Designing an antibody against the SH3b domain of Listeria grayi probable endopeptidase p60

Target sequence: KVEKSVSATWLNVRHAPDANEKILTSLKGRTVVKVESSEANGWNKISFDNGKTGYVNGKYLSDAK

Starting antibody Fv, with heavy chain (HC) and light chain (LC) each numbered sequentially: VH: QVQLVQSGAEVKKPGSSVKVSCKASGGSFRDQYIHWVRQAPGQGLEWMGEIDPAKGDTDYNQRFKGRVTITADESTSTAYMELSSLRSEDTAVYYCAREPDDDEDSRGYIWGQGTLVTVSS VL: DIVMTQTPLSLSVTPGQPASISCRSSQSLLDPDVPIQLHWYLQKPGQSPQLLIYEASNRFSGVPDRFSGSGSGTDFTLKISRVEAEDVGVYYCMQALFLPLTFGQGTKLEIK

Predicted complex (target, then binder):
């Protein structure tokens, strides 16, 4: 529901909210994503690229410019 | 395919400025970061800075201490690098390089042909 | 700044023989949230650098399969299984995880 921007040069998107889970794709820096939910462990469910969803580490999301 | 074409070689005097252009074709200009890298004769590669063409946001290598300014013009798909207060040590080939699209096959940087800038009295 | 150290700085190789170039970063480039941001470029004489290997181990489109990359963390290697005359030039590793982006010193490959 909140738009955020990727703050790493590239950011892995995973199918579940954990760094050991399968990587679906990667997003380059400054890509704008919609945050659908945030987990207590800091991972965020995002939607991107025309409705695709996945999880990223929220420490690499910042306010969209 | 993505191509970057740079402006021609320049000869400059110490203390002056140079502005090198980098015109992108192919792909979406606003979606791709543009980087500037230089190479002094016989030397390695040195990153100067980058720009997000859509927002105009820049990051610079602090080695240049504010002497470098990178800009972009979406209407012409052209990025610019201006280096001021030129010294003889700034003699180098200046390259622009473009970050890849989100396309998985284009993950590396695509480089322009280079622009020789010679600084001499 | 992250220092990228290449060894050797110069190679002289008989055609058909293998070559191996090492690149070491002063800090780990391993981050489970970020694909490995270590890339290899070849700069042929008189040309701009051209991408060979991205994200440590992936060959760029059109690059012959005699080129391969490996490594993670701080230690990365580019290998050429059988060197050909067209492989002459300077090879650079580059890290793109931390700003400023930094390059190794280059490895000049020549044919013996």
């Amino acid at each position: 529901k909140v738009e955020k921007s990727v703050s790493a040069t590239w950011l892995n998107v995973r199918h579940a909210p954990d760094a050991n889970e399968k990587i679906l794709t990667s997003l380059k820096g400054r890509t704008v994503v919609k945050v659908e939910s945030s987990e207590a462990n800091g991972w965020n469910k995002i939607s991107f690229d025309n409705g695709k969803t996945g999880y990223v580490n929220g420490k690499y999301l910042s306010d969209a410019k | 395919q993505v191509q970057l074409v740079q402006s021609g070689a320049e000869v400059k005097k110490p203390g002056s400025s140079v502005k090198v252009s980098c015109k992108a074709s192919g792909g979406s200009f606003r979606d791709q970061y543009i980087h500037w890298v230089r190479q002094a004769p016989g030397q390695g590669l040195e990153w100067m800075g980058e720009i997000d063409p859509a927002k105009g946001d820049t990051d610079y290598n602090q080695r240049f201490k504010g002497r470098v300014t990178i800009t972009a013009d979406e209407s012409t798909s052209t990025a610019y690098m201006e280096l001021s207060s030129l010294r003889s040590e700034d003699t180098a080939v200046y390259y622009c390089a473009r970050e890849p699209d989100d396309d998985e096959d284009s993950r590396g940087y695509i480089w322009g042909q280079g622009t020789l800038v010679t600084v001499s009295s | 700044d992250i220092v990228m150290t290449q060894t050797p700085l110069s190679l002289s190789v008989t055609p058909g023989q293998p070559a191996s170039i090492s690149c070491r970063s002063s800090q780990s480039l391993l981050d489970p949230d970020v694909p490995i941001q270590l890339h290899w470029y070849l700069q042929k004489p008189g040309q701009s650098p051209q991408l060979l290997i991205y994200e440590a181990s992936n060959r760029f489109s059109g690059v012959p399969d005699r080129f391969s990359g490996s490594g993670s963390g701080t230690d990365f290697t580019l290998k050429i299984s059988r060197v050909e005359a067209e492989d002459v030039g300077v090879y650079y590793c580059m890290q793109a995880l931390f700003l400023p982006l930094t390059f190794g010193q280059g490895t000049k490959l020549e044919i013996k």

All structures and binding effects here are computed predictions, not experimental measurements.

1. Problem: Suppose the binder takes tyrosine in place of HC Lys55, threonine in place of LC Pro32 and alanine in place of LC Val34. The lysine has no stable contact, the valine only grazes the target, and the proline meets target Asn12, Arg14 and Ala19. What happens to binding? Solution: It is predicted to weaken. No reliable pose emerges, so contacts cannot explain why. The starting design remains the parent sequence.

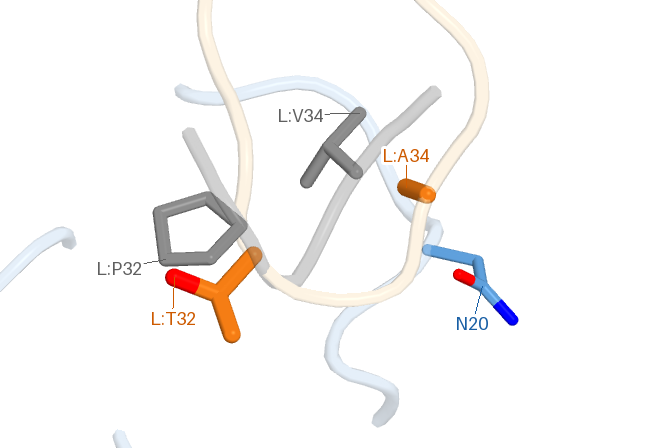
Threonine in place of LC Pro32 and alanine in place of LC Val34 near target Asn20, with the old binder overlaid on the new pose (old side chains gray, new orange, target blue). Each close-up shows one of several predicted models, with close polar atoms joined by dashes; some don't hold up in repeat predictions, and the text doesn't count them.

2. Problem: This mutant has glutamine in place of HC Tyr33, which hydrogen-bonds to target Arg30, and lysine in place of LC Pro35, which rests against target Trp10 and Asn12. Does it outperform the parent sequence? Solution: No, predicted binding is on par. Glutamine still touches Arg30, while lysine meets target Trp10 and Ser26 and bonds backbone to backbone with Trp10. Gains and losses may cancel.

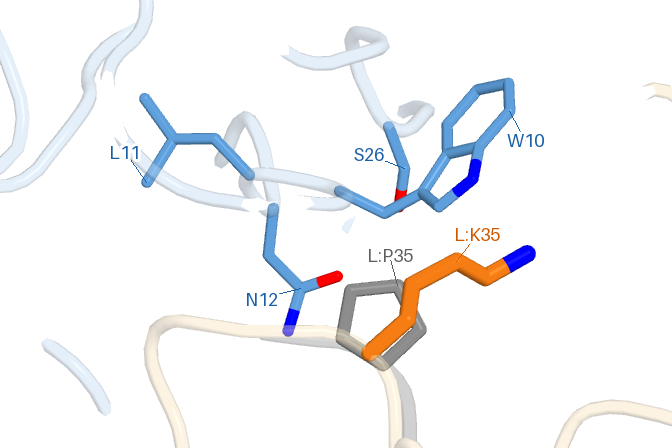
Lysine in place of LC Pro35, with target Trp10, Asn12 and Ser26.

3. Problem: What does aspartate in place of HC Tyr33, which leans on and hydrogen-bonds to target Arg30, do to affinity? Solution: It raises predicted affinity and joins the parent sequence. Aspartate forms a salt bridge with Arg30, suggesting that this positive side chain prefers an opposite charge to neutral tyrosine or glutamine.

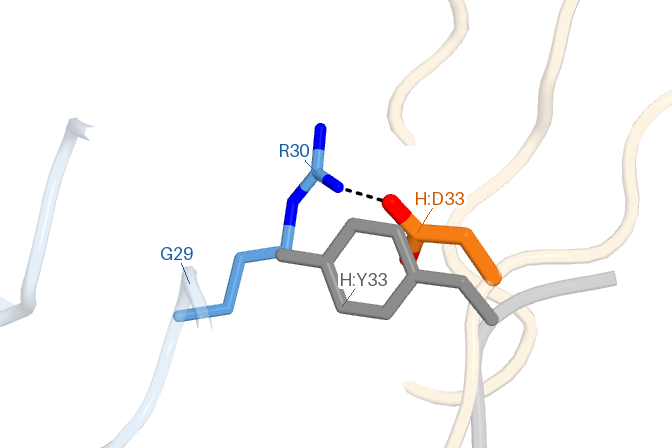
Aspartate in place of HC Tyr33, with target Gly29 and Arg30.

4. Problem: Take histidine in place of HC Arg107, leucine in place of LC Pro35 and tyrosine in place of LC Ala96. The arginine and proline touch target Trp10, and the alanine's backbone bonds to target Thr9. How is recognition altered? Solution: Modelled recognition is about the same, so the parent sequence stays. Histidine loses Trp10, but leucine touches it and adds a backbone bond, while tyrosine keeps the Thr9 bond and adds packing, perhaps compensating.

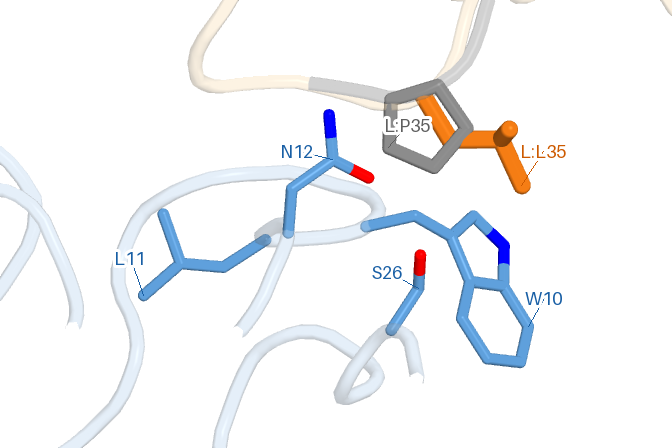
Leucine in place of LC Pro35, with target Trp10, Asn12 and Ser26.

5. Problem: This mutant has tyrosine in place of HC Asp33, the partner of target Arg30, and proline in place of HC Glu99, which hydrogen-bonds to target Trp10. Does it hold on as well as before? Solution: No, its predicted hold is far weaker, and its pose is uncertain. Undoing mutant 3 probably contributes, and proline may distort the HC loop.

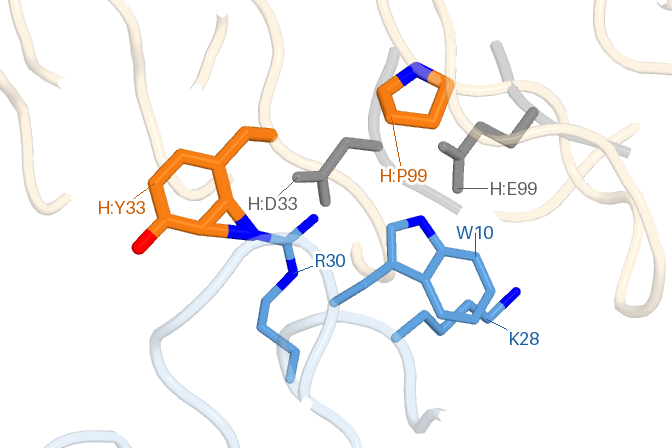
Tyrosine in place of HC Asp33 and proline in place of HC Glu99, with target Trp10, Lys28 and Arg30.

6. Problem: Consider glutamate in place of HC Asp57, which pairs with target Lys65, and leucine in place of LC Val34, which touches target Tyr60. Do they enhance binding? Solution: Yes, predicted binding improves greatly, and both enter the parent sequence. Glutamate forms a salt bridge with target Arg30, and leucine spans target Ala8, Leu11 and Tyr60. HC Asp33 and Asp52 also gain salt bridges to target Lys28. Longer reach plausibly helps both the acid and the hydrophobic side chain, though neither change is tested alone.

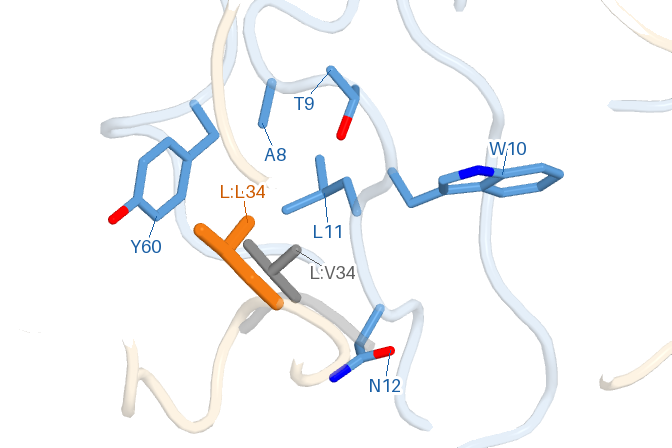
Leucine in place of LC Val34, with target Ala8, Leu11 and Tyr60.

7. Problem: Put lysine in place of HC Gln32, which has no lasting contact, and methionine in place of LC Gln37, which hydrogen-bonds to target Thr9. Is it correct that this mutant outperforms the parent sequence? Solution: No, computed binding is comparable, and neither change is kept. Lysine brushes target Lys28, and methionine lies against target Trp10, apparently an even trade for the lost contacts.

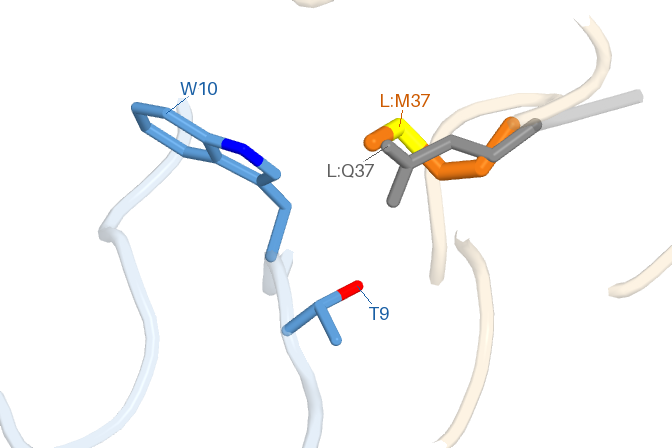
Methionine in place of LC Gln37, with target Thr9 and Trp10.

8. Problem: Suppose the binder takes tyrosine in place of HC Asp33, valine in place of LC Leu34 and phenylalanine in place of LC Leu97. The aspartate bridges target Lys28 and Arg30, Leu34 touches target Ala8, Leu11 and Tyr60, and Leu97's backbone bonds to target Thr9. What happens to binding? Solution: It is expected to weaken sharply. Tyrosine keeps contact without salt bridges, valine retains only Tyr60, and phenylalanine loses the Thr9 bonds. Reversing earlier changes may explain the drop, and phenylalanine's own effect is unresolved.

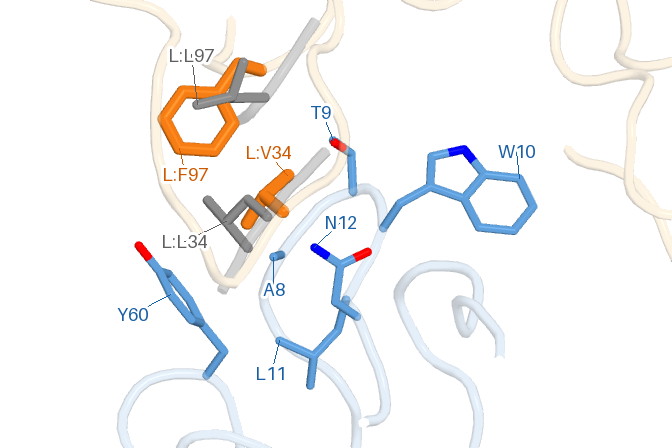
Valine in place of LC Leu34 and phenylalanine in place of LC Leu97, with target Thr9, Leu11 and Tyr60.

9. Problem: Take tryptophan in place of LC Pro32 and asparagine in place of both LC Asp33 and LC Ala96. The proline meets target Asn12, Arg14 and Ala19, the aspartate target Asn12, Asn57 and Tyr60, and the alanine target Thr9. What does this do to affinity? Solution: Predicted affinity falls steeply. Without a dependable pose the cause is unclear, although losing proline's rigidity could unsettle the loop.

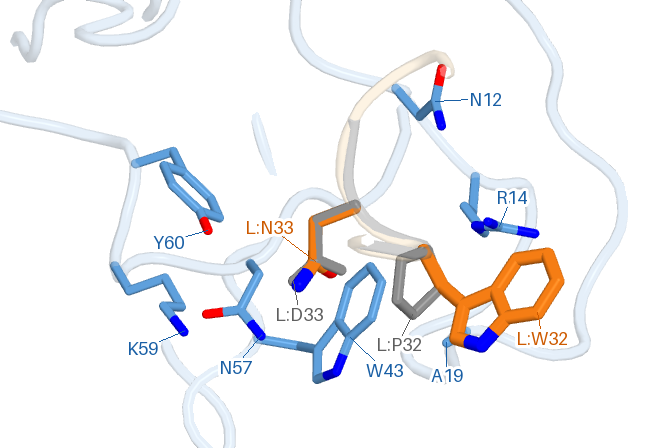
Tryptophan in place of LC Pro32 and asparagine in place of LC Asp33, with target Asn12, Arg14 and Asn57.

10. Problem: This mutant has aspartate in place of HC Thr58, tyrosine in place of HC Asp59 and aspartate in place of LC Pro35. The threonine has no regular partner, Asp59 pairs with target Arg30, and the proline touches target Trp10 and Asn12. How is recognition altered? Solution: Modelled recognition worsens greatly. HC Asp58 skims Arg30, HC Tyr59 touches it without a salt bridge, and LC Asp35 leaves Trp10. Lost charge pairing and lost nonpolar packing may both matter.

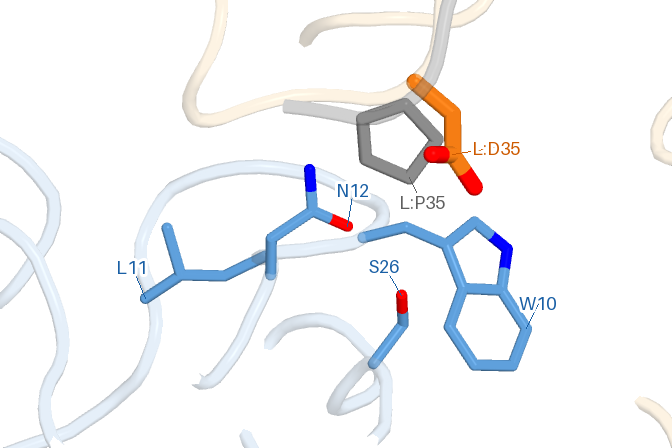
Aspartate in place of LC Pro35, with target Trp10, Asn12 and Ser26.

11. Problem: Put aspartate in place of LC Pro32, which meets target Asn12, Arg14 and Ala19, and tryptophan in place of LC Pro35, which meets target Trp10 and Asn12. Does the binder hold on as well? Solution: No, it is predicted to hold far less well. Aspartate preserves the old contacts, while tryptophan hydrogen-bonds to target Asn12 and Ser26 but abandons Trp10. That loss may matter, since the tolerated lysine and leucine both touch Trp10, but so may removing both prolines.

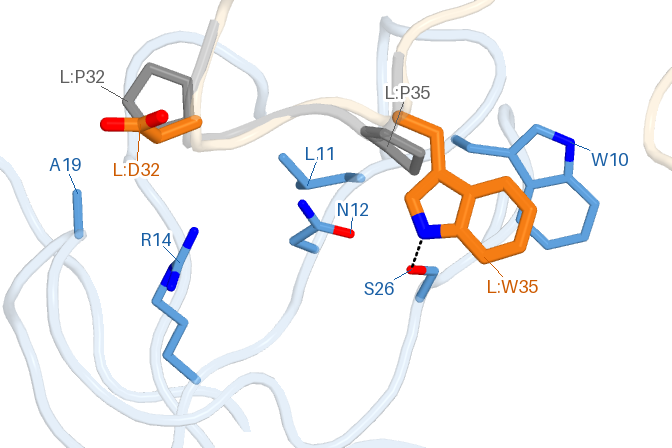
Aspartate in place of LC Pro32 and tryptophan in place of LC Pro35, with target Trp10, Asn12, Arg14 and Ser26.

12. Problem: Consider glutamate in place of HC Asp52, histidine in place of HC Lys55 and isoleucine in place of HC Arg107. The originals respectively pair with target Lys28, graze target Arg30 and lie against target Trp10. Is binding enhanced? Solution: No, computed binding is much reduced. Glutamate only brushes Arg30, and the others make no lasting contact. The lost salt bridge and Trp10 packing are plausible causes, so a longer acid need not help.

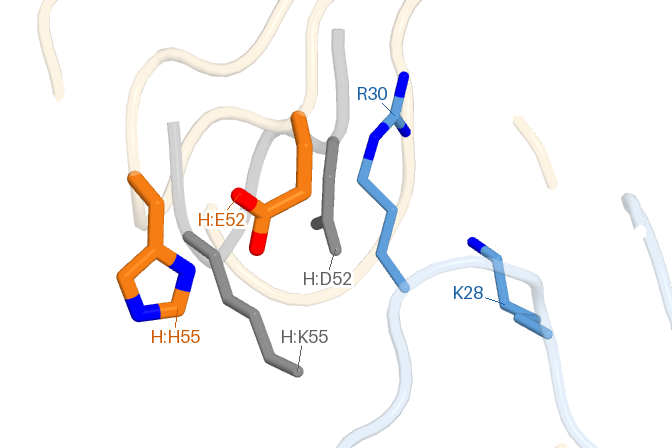
Glutamate in place of HC Asp52 and histidine in place of HC Lys55, with target Lys28 and Arg30.

13. Problem: Suppose the binder takes asparagine in place of HC Asp33, which bridges target Lys28 and Arg30, and proline in place of HC Glu99, which hydrogen-bonds to target Trp10. What happens to binding? Solution: It is predicted to weaken. Asparagine offers only a hydrogen bond to Lys28, and proline loses Trp10. Asparagine resembles aspartate in shape, so the missing charge is a suspect, though proline may share the blame.

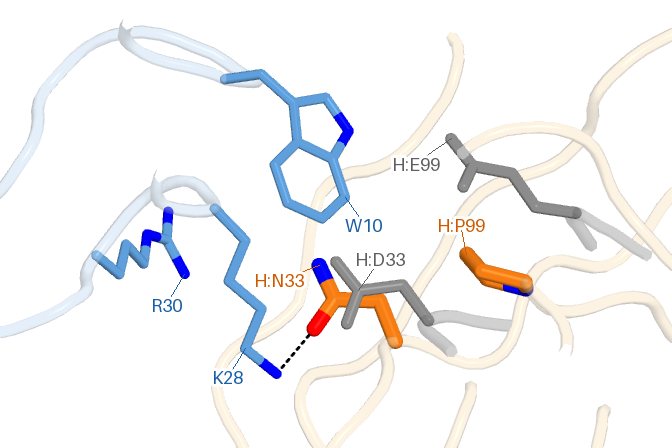
Asparagine in place of HC Asp33 and proline in place of HC Glu99, with target Trp10, Lys28 and Arg30.

14. Problem: This mutant has lysine in place of LC Pro32, whose backbone bonds to target Asn12 and Arg14, and asparagine in place of LC Ala96, whose backbone bonds to target Thr9. Does it outperform the parent sequence? Solution: No, its predicted binding is far poorer. Those bonds survive and lysine reaches target Asn20, so direct contacts explain little. Nearby, LC Leu97 loses its backbone pairing with Thr9 and LC Phe98 leaves target Ala8, suggesting a shifted loop.

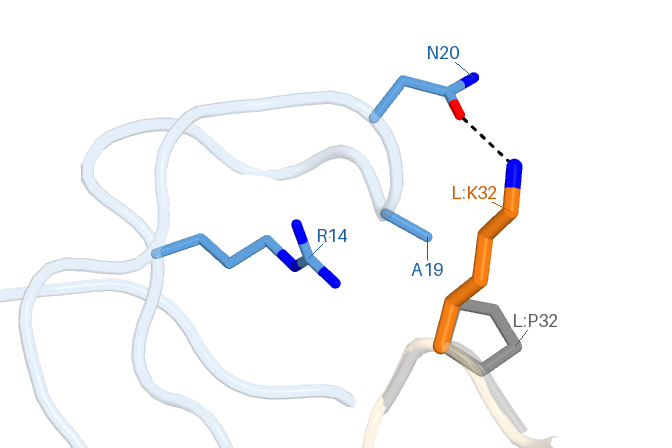
Lysine in place of LC Pro32, with target Arg14, Ala19 and Asn20.

15. Problem: Take lysine in place of HC Gln32, methionine in place of LC Gln37 and phenylalanine in place of LC Leu97. Gln32 lacks a stable contact, while both LC residues hydrogen-bond to target Thr9. What does this do to affinity? Solution: Predicted affinity rises, and all three changes are kept. Lysine stays unengaged, methionine meets target Trp10, and phenylalanine retains the backbone bonds to Thr9. LC Asp31 gains a salt bridge to target Lys59. Mutant 7 differs only by lacking phenylalanine, which therefore appears helpful in this setting, unlike any evident effect in mutant 8. Its own contacts do not show why.

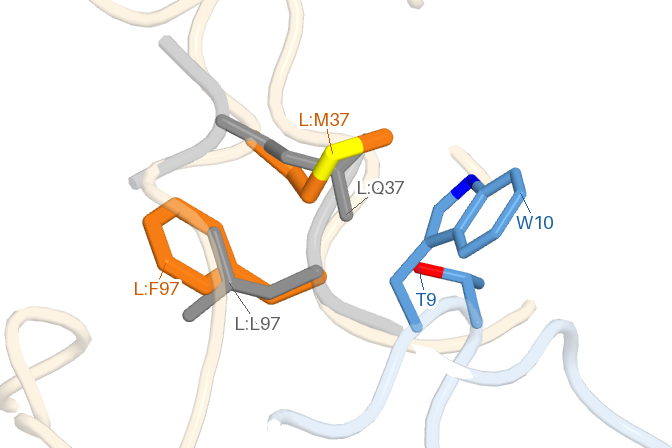
Phenylalanine in place of LC Leu97 and methionine in place of LC Gln37, with target Thr9 and Trp10.

The best design combines the changes of mutants 3, 6 and 15 and is predicted to bind far better than the start: VH: QVQLVQSGAEVKKPGSSVKVSCKASGGSFRDKDIHWVRQAPGQGLEWMGEIDPAKGETDYNQRFKGRVTITADESTSTAYMELSSLRSEDTAVYYCAREPDDDEDSRGYIWGQGTLVTVSS VL: DIVMTQTPLSLSVTPGQPASISCRSSQSLLDPDLPIMLHWYLQKPGQSPQLLIYEASNRFSGVPDRFSGSGSGTDFTLKISRVEAEDVGVYYCMQAFFLPLTFGQGTKLEIK

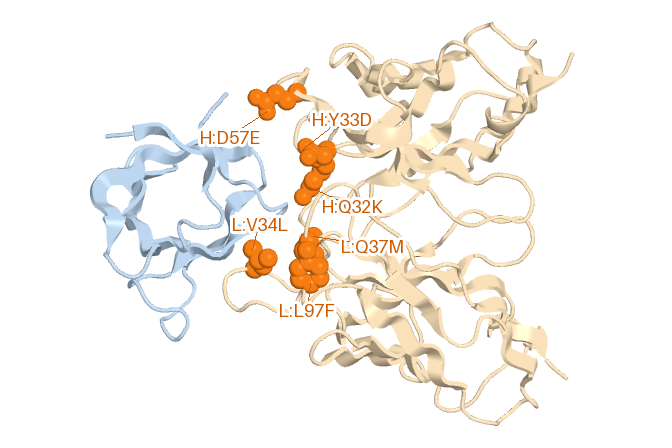
The final complex, with the target pale blue, the binder pale orange and side chains that differ from the start as orange spheres.

Against this target, the predictions favor acidic side chains around target Lys28 and Arg30, supplied by HC Asp33, Glu50, Asp52, Glu57 and Asp59. The evidence is clearest for HC Asp33. They also favor nonpolar packing, with LC Leu34 against target Leu11 and Tyr60, LC Phe98 against target Ala8 and Tyr60, and LC Pro35 and Met37 joining HC Arg107 around target Trp10. Backbone hydrogen bonds link LC Pro32 and Asp33 to target Asn12, and LC Ala96 and Phe97 to target Thr9, so these positions probably need side chains that preserve loop shape.

The predictions discourage neutralizing the HC acids, replacing LC Pro32, putting proline in place of HC Glu99, and giving LC position 35 a side chain that leaves target Trp10, although most of these cautions rest on mutants with several changes.